# Side-chain replacements in a minibinder against a MazG-like protein

The target is a MazG-like family protein from Bacillota, or possibly one domain of it. Its binding site is a largely helical surface that mixes hydrophobic, polar and charged side chains.

Target sequence: MIPGNQESGIAKNIKVIEWLKADLITSVSALFKAMLRGSEERLLDALAGLVITCYILGRRLGINFPRLDLKVEAKLRQGIDDDHEVERWYGDLSSLLNYLVEKKR

The starting design is a 66-residue minibinder that meets this surface with two helices.

Starting sequence: NEAREQRKQIKEFMRKLRKIFIKHYEKQMKNPALDDETKEYHKSRFEELLENVKEIFEMLDEQDAQ

Here is the predicted structure of the unmutated complex.
């Protein structure tokens, strides 16, 4: 750790937030490109990048990882209760919720 | 047809995404506290987005020509 970077660290955090916003926008474009190419590897990379960016951006904004996880679970439960079309057709919200709950064990 | 309309909507969305990044990029370049590393980072991400959008348009145009 470099002494004096505590104040620089606050400024760096603000800069990192702006970097992550740029990352988010660019990652959406990468996702659409991957879907058009039909490349499973590139699609997985784009999706993982978006997930990582969301968690790190949340953390820089004061939302710790467990809190975001709980919100994701709550939104999944709401979608299941609201009989969201993806849930009705495929059960995908239930499948993801079960995965997240079991993974925490 | 339906597929052509969907491709048109994707193009429109990509144009909006590009416009949003242009605004973000211009704001960051005008920031007097911006160091060279941060400036280069934003430029690199912006160039990547521009290339992705260009490639997306090329792929969609190719599909429209089929």

All structures and binding outcomes here come from computational prediction, not from measurement. Each variant is made from, and compared with, the best design so far, called the template.

## 1. Asp35Ala

Asp35, in the loop between the binder's helices, forms a salt bridge with target Lys15. What Asp35Ala does to predicted binding is leave it about as it is, and the template is unchanged.

Alanine makes no lasting contact with the target, and binder Tyr41 and Arg45 lose their packing against target Asp23 and Thr26, respectively. The salt bridge appears to be worth little, as is common where water competes for the charges.

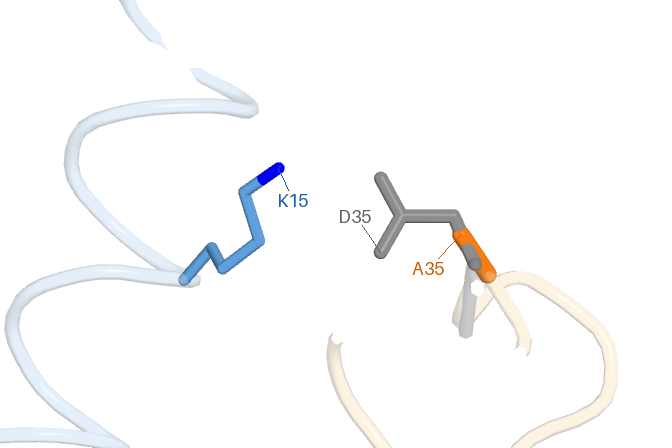
Asp35Ala beside target Lys15, with the old side chain in gray, the new one in orange and the target residue in blue. Only one of the repeated predictions is pictured each time, with dashes for its possible hydrogen bonds; the description keeps to bonds found in a majority of the models.

## 2. Phe21Ala

Phe21, in the binder's first helix, rests against target Ala22 and Ile25. The Phe21Ala variant is predicted to bind the target far better, and it becomes the template.

Alanine only grazes target Ile25. Binder Ile20 now reaches that residue and binder His24 meets target Ala22, although binder Leu49 loses target Ser29. The phenyl ring was probably too bulky here, keeping its neighbors from settling onto the target.

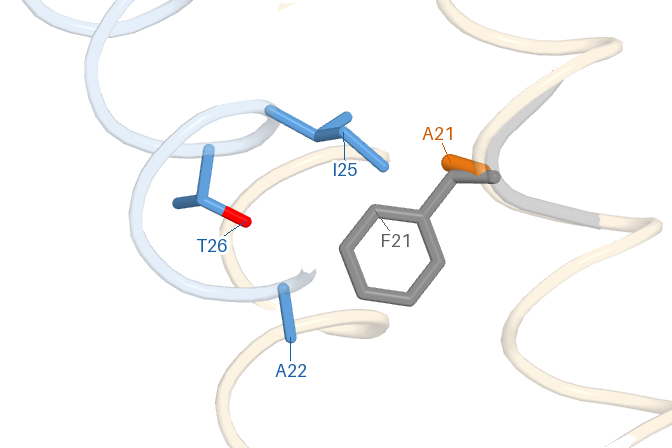
Phe21Ala with target Ala22, Ile25 and Thr26.

## 3. Leu49Tyr

Leu49, in the binder's second helix, lies against target Ile25 and Thr26. Leu49Tyr is expected to leave the binder holding the target far less tightly, so leucine stays.

The variant cannot be placed reliably on the target, which leaves its contacts unknown. A long, rigid ring with a polar tip may not fit the space that leucine occupies.

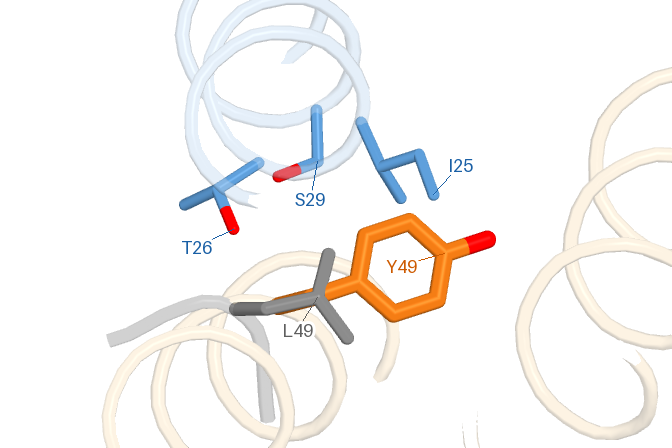
Leu49Tyr with target Ile25, Thr26 and Ser29.

## 4. Phe13Ile

Phe13, in the binder's first helix, touches target Val28 and Phe32. What Phe13Ile does to modelled binding is weaken it, and the replacement is dropped.

Isoleucine keeps no stable contact with the target, while binder Leu49 regains target Ser29. The lost hydrophobic packing may account for the decline, at least in this template.

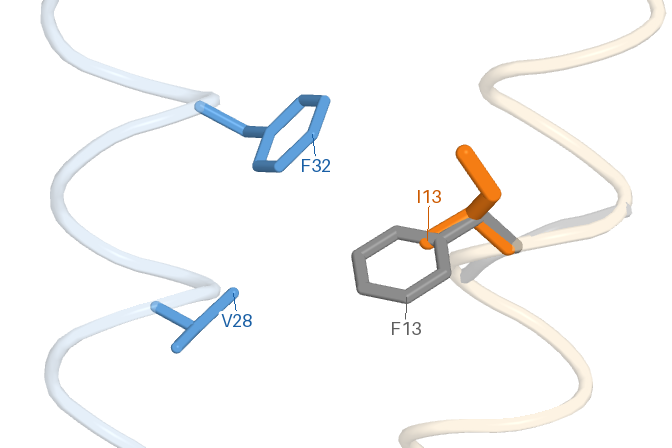
Phe13Ile with target Val28 and Phe32.

## 5. Ile10Ser

Ile10, a turn earlier in the same binder helix, leans on target Phe32. The Ile10Ser variant binds far worse in the prediction, and the template keeps isoleucine.

Serine has no persistent partner on the target. Being small and polar, it presumably cannot cover an aromatic ring as isoleucine does, though one lost contact may not explain the whole decline.

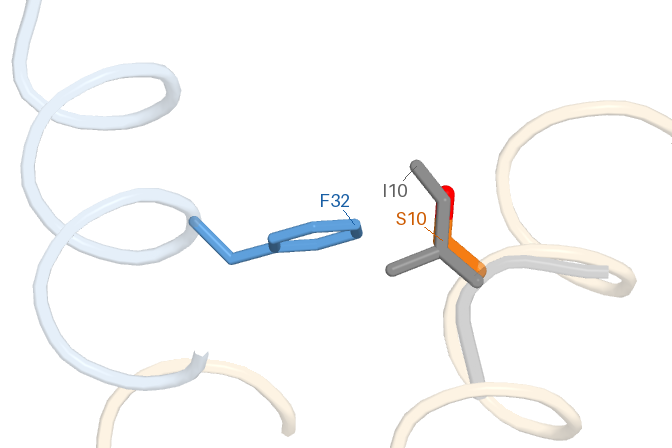
Ile10Ser with target Phe32.

## 6. His24Thr

His24, in the binder's first helix, contacts target Glu18, Lys21 and Ala22 and hydrogen-bonds to the backbone of that glutamate. His24Thr leaves the binder with a looser predicted hold and is not kept.

Threonine touches only target Ile25, which binder Ile20 releases. Binder His42 takes over the backbone hydrogen bond but leaves target Trp19, while binder Leu34 meets target Glu18 and binder Glu37 pairs with target Lys15. Threonine seems too short to stand in for histidine, and the new contacts apparently do not compensate.

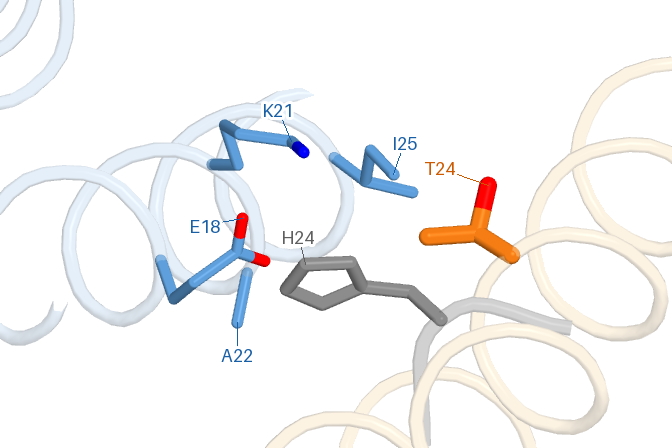
His24Thr with target Glu18, Lys21, Ala22 and Ile25.

## 7. Leu49Phe

Binder Leu49 sits against target Ile25 and Thr26. The computed effect of Leu49Phe is to weaken binding, so the template stands.

Phenylalanine keeps both partners and adds target Ser29. Binder Leu34, Glu37 and His42 also gain contacts, but binder Leu17 loses target Ile25 and Ser29, and binder Ile20 loses Ile25 too. The ring may wedge the first helix away. Together with the tyrosine result, this suggests that aromatic side chains are too large here.

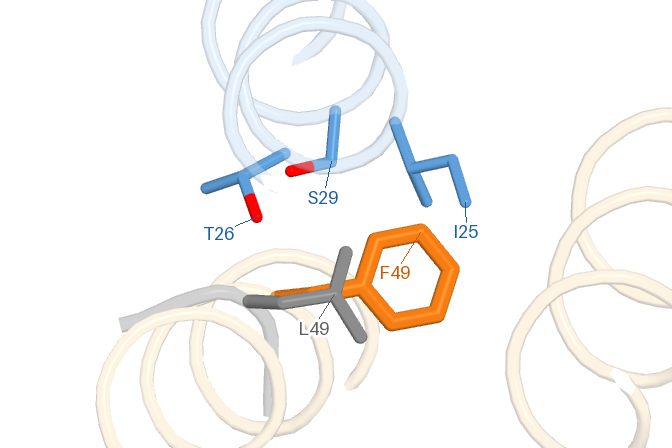
Leu49Phe with target Ile25, Thr26 and Ser29.

## 8. Met59Ile

Met59, late in the binder's second helix, contacts target Leu36 and Arg37. The Met59Ile variant is predicted to bind better and becomes the template, with Phe21Ala retained.

Isoleucine touches the same two residues, and the salt bridge to target Arg37 passes from binder Glu55 to binder Glu62. These contacts do not clearly explain the gain. One possibility is that the less flexible isoleucine gives up less freedom on binding.

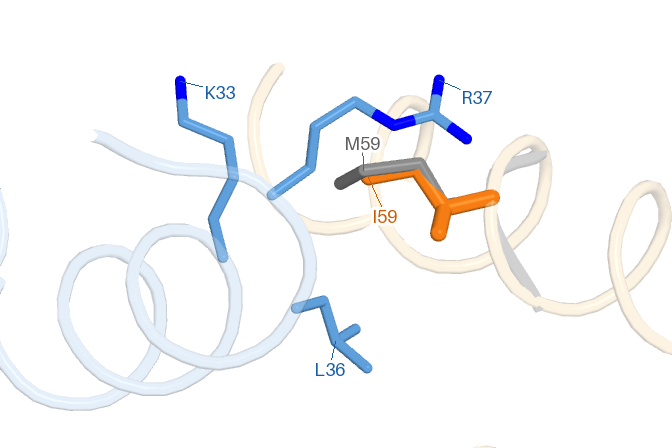
Met59Ile with target Lys33, Leu36 and Arg37.

## 9. Thr38Ser

Thr38, early in the binder's second helix, hydrogen-bonds to target Lys15 and lies against both it and target Trp19. Thr38Ser is expected to leave the binder holding the target more tightly, and it joins the template.

Serine stays against target Trp19 and now directs its hydrogen bond there. Binder Glu37 also reaches the tryptophan, and binder Arg45 meets target Ala22. Binder Lys27 no longer sits close to the like charge of target Lys21, although binder Asp35 approaches that of target Glu7. Removing a methyl group plausibly allows a closer fit around the indole ring.

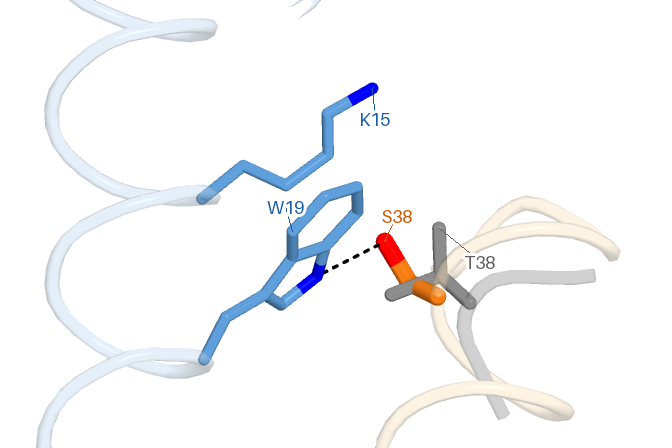
Thr38Ser with target Lys15 and Trp19.

## 10. Phe13Val

Binder Phe13 still covers target Val28 and Phe32. What Phe13Val does to predicted binding is very little, and phenylalanine is retained.

Valine merely brushes target Phe32. Since it sheds much the same packing as isoleucine did, lost contacts alone cannot explain the earlier decline. The template has changed in between, so either context or side-chain shape could be responsible.

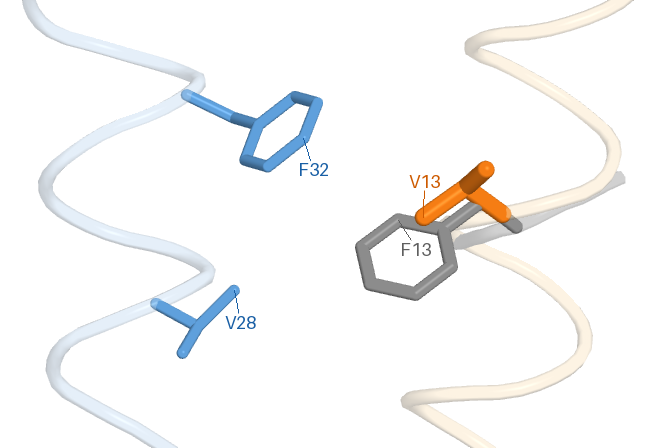
Phe13Val with target Val28 and Phe32.

## 11. Asn52Phe

Asn52, midway along the binder's second helix, touches and hydrogen-bonds to target Ser29 and Lys33. The Asn52Phe variant is modelled as binding far worse and is set aside.

The ring spreads over target Thr26, Ser29, Ala30 and Lys33 but makes no hydrogen bonds. Binder Met14 gains target Ser29, while binder Ser38 loses its packing against target Trp19. Broader contact seems a poor substitute for an amide that satisfies the target's polar groups.

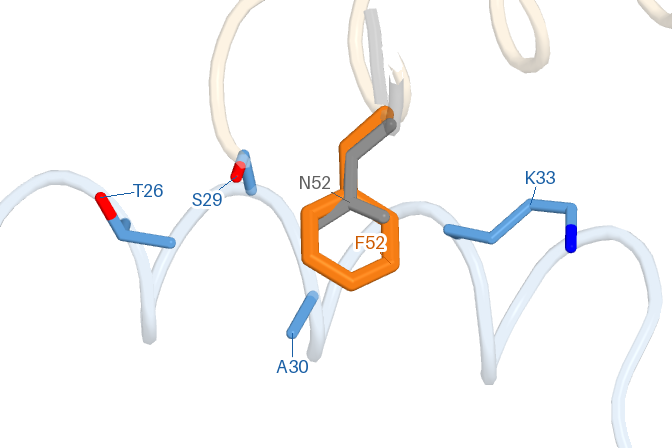
Asn52Phe with target Thr26, Ser29, Ala30 and Lys33.

## 12. Met14Ile

Met14, in the binder's first helix, rests on target Phe32. By prediction, Met14Ile leaves the binder attached about as tightly as before, so methionine stays.

Isoleucine touches the same ring, and the other contacts are undisturbed. Either medium-sized hydrophobic side chain appears to serve.

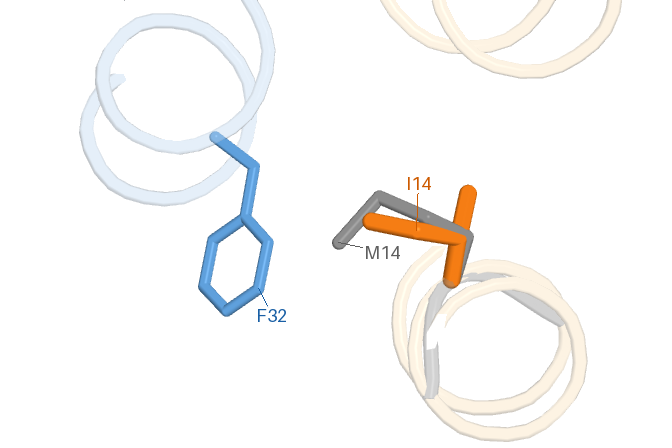
Met14Ile with target Phe32.

## 13. Gln28Trp

Gln28, late in the binder's first helix, lies against target Glu18 and hydrogen-bonds to it. What Gln28Trp does to computed binding is weaken it, and the template keeps glutamine.

Tryptophan preserves both the packing and the hydrogen bond, so the contacts do not explain the result. Its bulk may simply be ill suited to this polar spot.

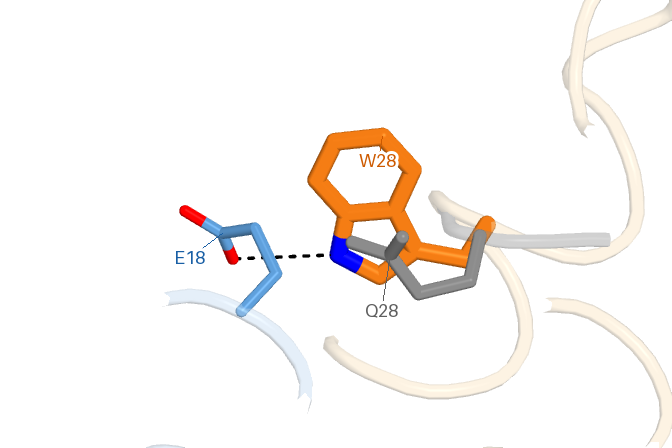
Gln28Trp with target Glu18.

## 14. Glu55Gln

Glu55, in the binder's second helix, rests against target Lys33 and forms salt bridges with it and target Arg37. The Glu55Gln variant is predicted to bind about the same and is not carried forward.

Glutamine gives up the salt bridges but stays against target Lys33 and hydrogen-bonds to it. A neutral polar partner is apparently enough here.

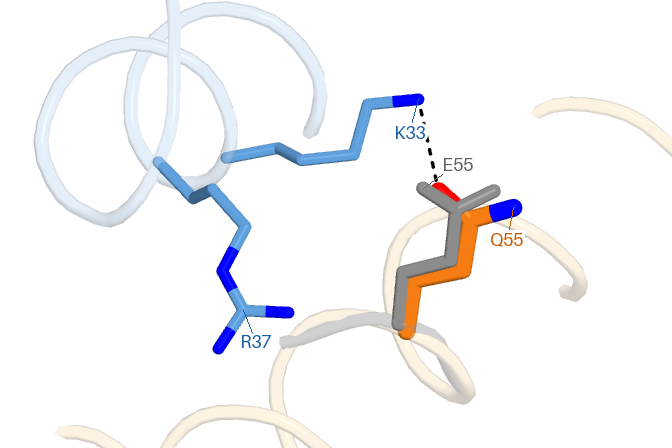
Glu55Gln with target Lys33 and Arg37.

## 15. Ala21Pro

Ala21, within the binder's first helix, makes only glancing contact with target Ile25. Ala21Pro leaves the binder with a far weaker expected grip, and alanine remains.

Proline presses against target Ile25, but binder Phe13, Leu17 and His24 lose target Val28, Ser29 and Ala22, respectively. Proline lacks the backbone amide hydrogen that a helix relies on, so it probably distorts the helix and displaces residues on both sides.

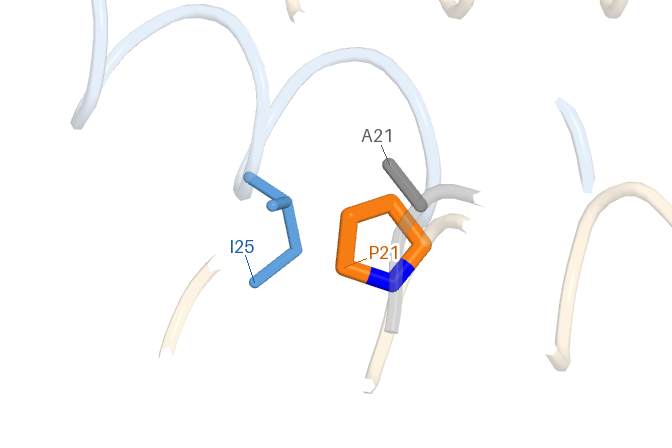
Ala21Pro with target Ile25.

## 16. Met14Phe

Binder Met14 has target Phe32 as its partner. What Met14Phe does to modelled binding is weaken it, so the template is unchanged.

The new ring touches target Ser29 and Phe32, but binder Phe13, Leu17 and Ile20 lose target Phe32, Ser29 and Ile25, respectively. Since isoleucine is tolerated here, the likely problem is aromatic bulk crowding out the neighbors.

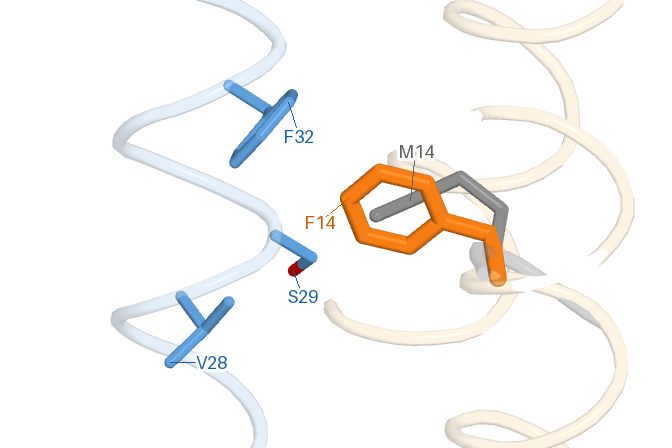
Met14Phe with target Val28, Ser29 and Phe32.

## The resulting design

The best design of the series carries Phe21Ala + Thr38Ser + Met59Ile. It is predicted to bind far better than the starting design, and its interface is modelled with confidence.

Final sequence: NEAREQRKQIKEFMRKLRKIAIKHYEKQMKNPALDDESKEYHKSRFEELLENVKEIFEILDEQDAQ

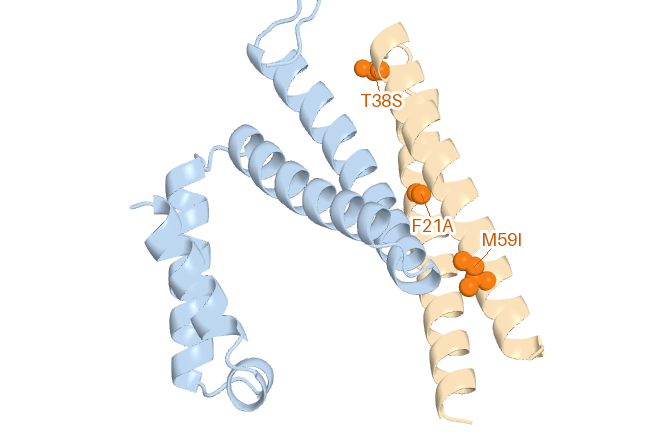
The whole final complex, with the target in pale blue, the binder in pale orange and the side chains that differ from the start as orange spheres.

## What this target wants from a binder

The predictions favor hydrophobic cover for the stripe formed by target Ile25, Val28, Phe32 and Leu36. Binder Phe13, Met14, Leu17 and Ile20 supply it from the first helix, and Leu49, Ile56, Ile59 and Leu60 from the second. On the binder, leucine is preferred at 49, isoleucine at 59, and methionine or isoleucine at 14, while position 13 gives mixed results with smaller side chains. Position 21 does best with alanine. Isoleucine is strongly favored over serine at 10, although it is not among the final modelled contacts.

The target's polar groups are best matched, in these models, by hydrogen-bonding side chains of suitable size. Binder His24 and Gln28 serve target Glu18, binder Ser38 serves target Trp19, and binder Asn52 serves target Ser29 and Lys33. Binder Tyr41 and Arg45 engage target Asp23, though neither is varied here. The charge at binder position 35 or 55 appears dispensable when removed singly.

The predictions disfavor aromatic bulk at binder positions 14, 21, 28, 49 and 52, as well as threonine at 24 and proline at 21. Overall, they favor side chains compact enough to let both intact helices lie against the target.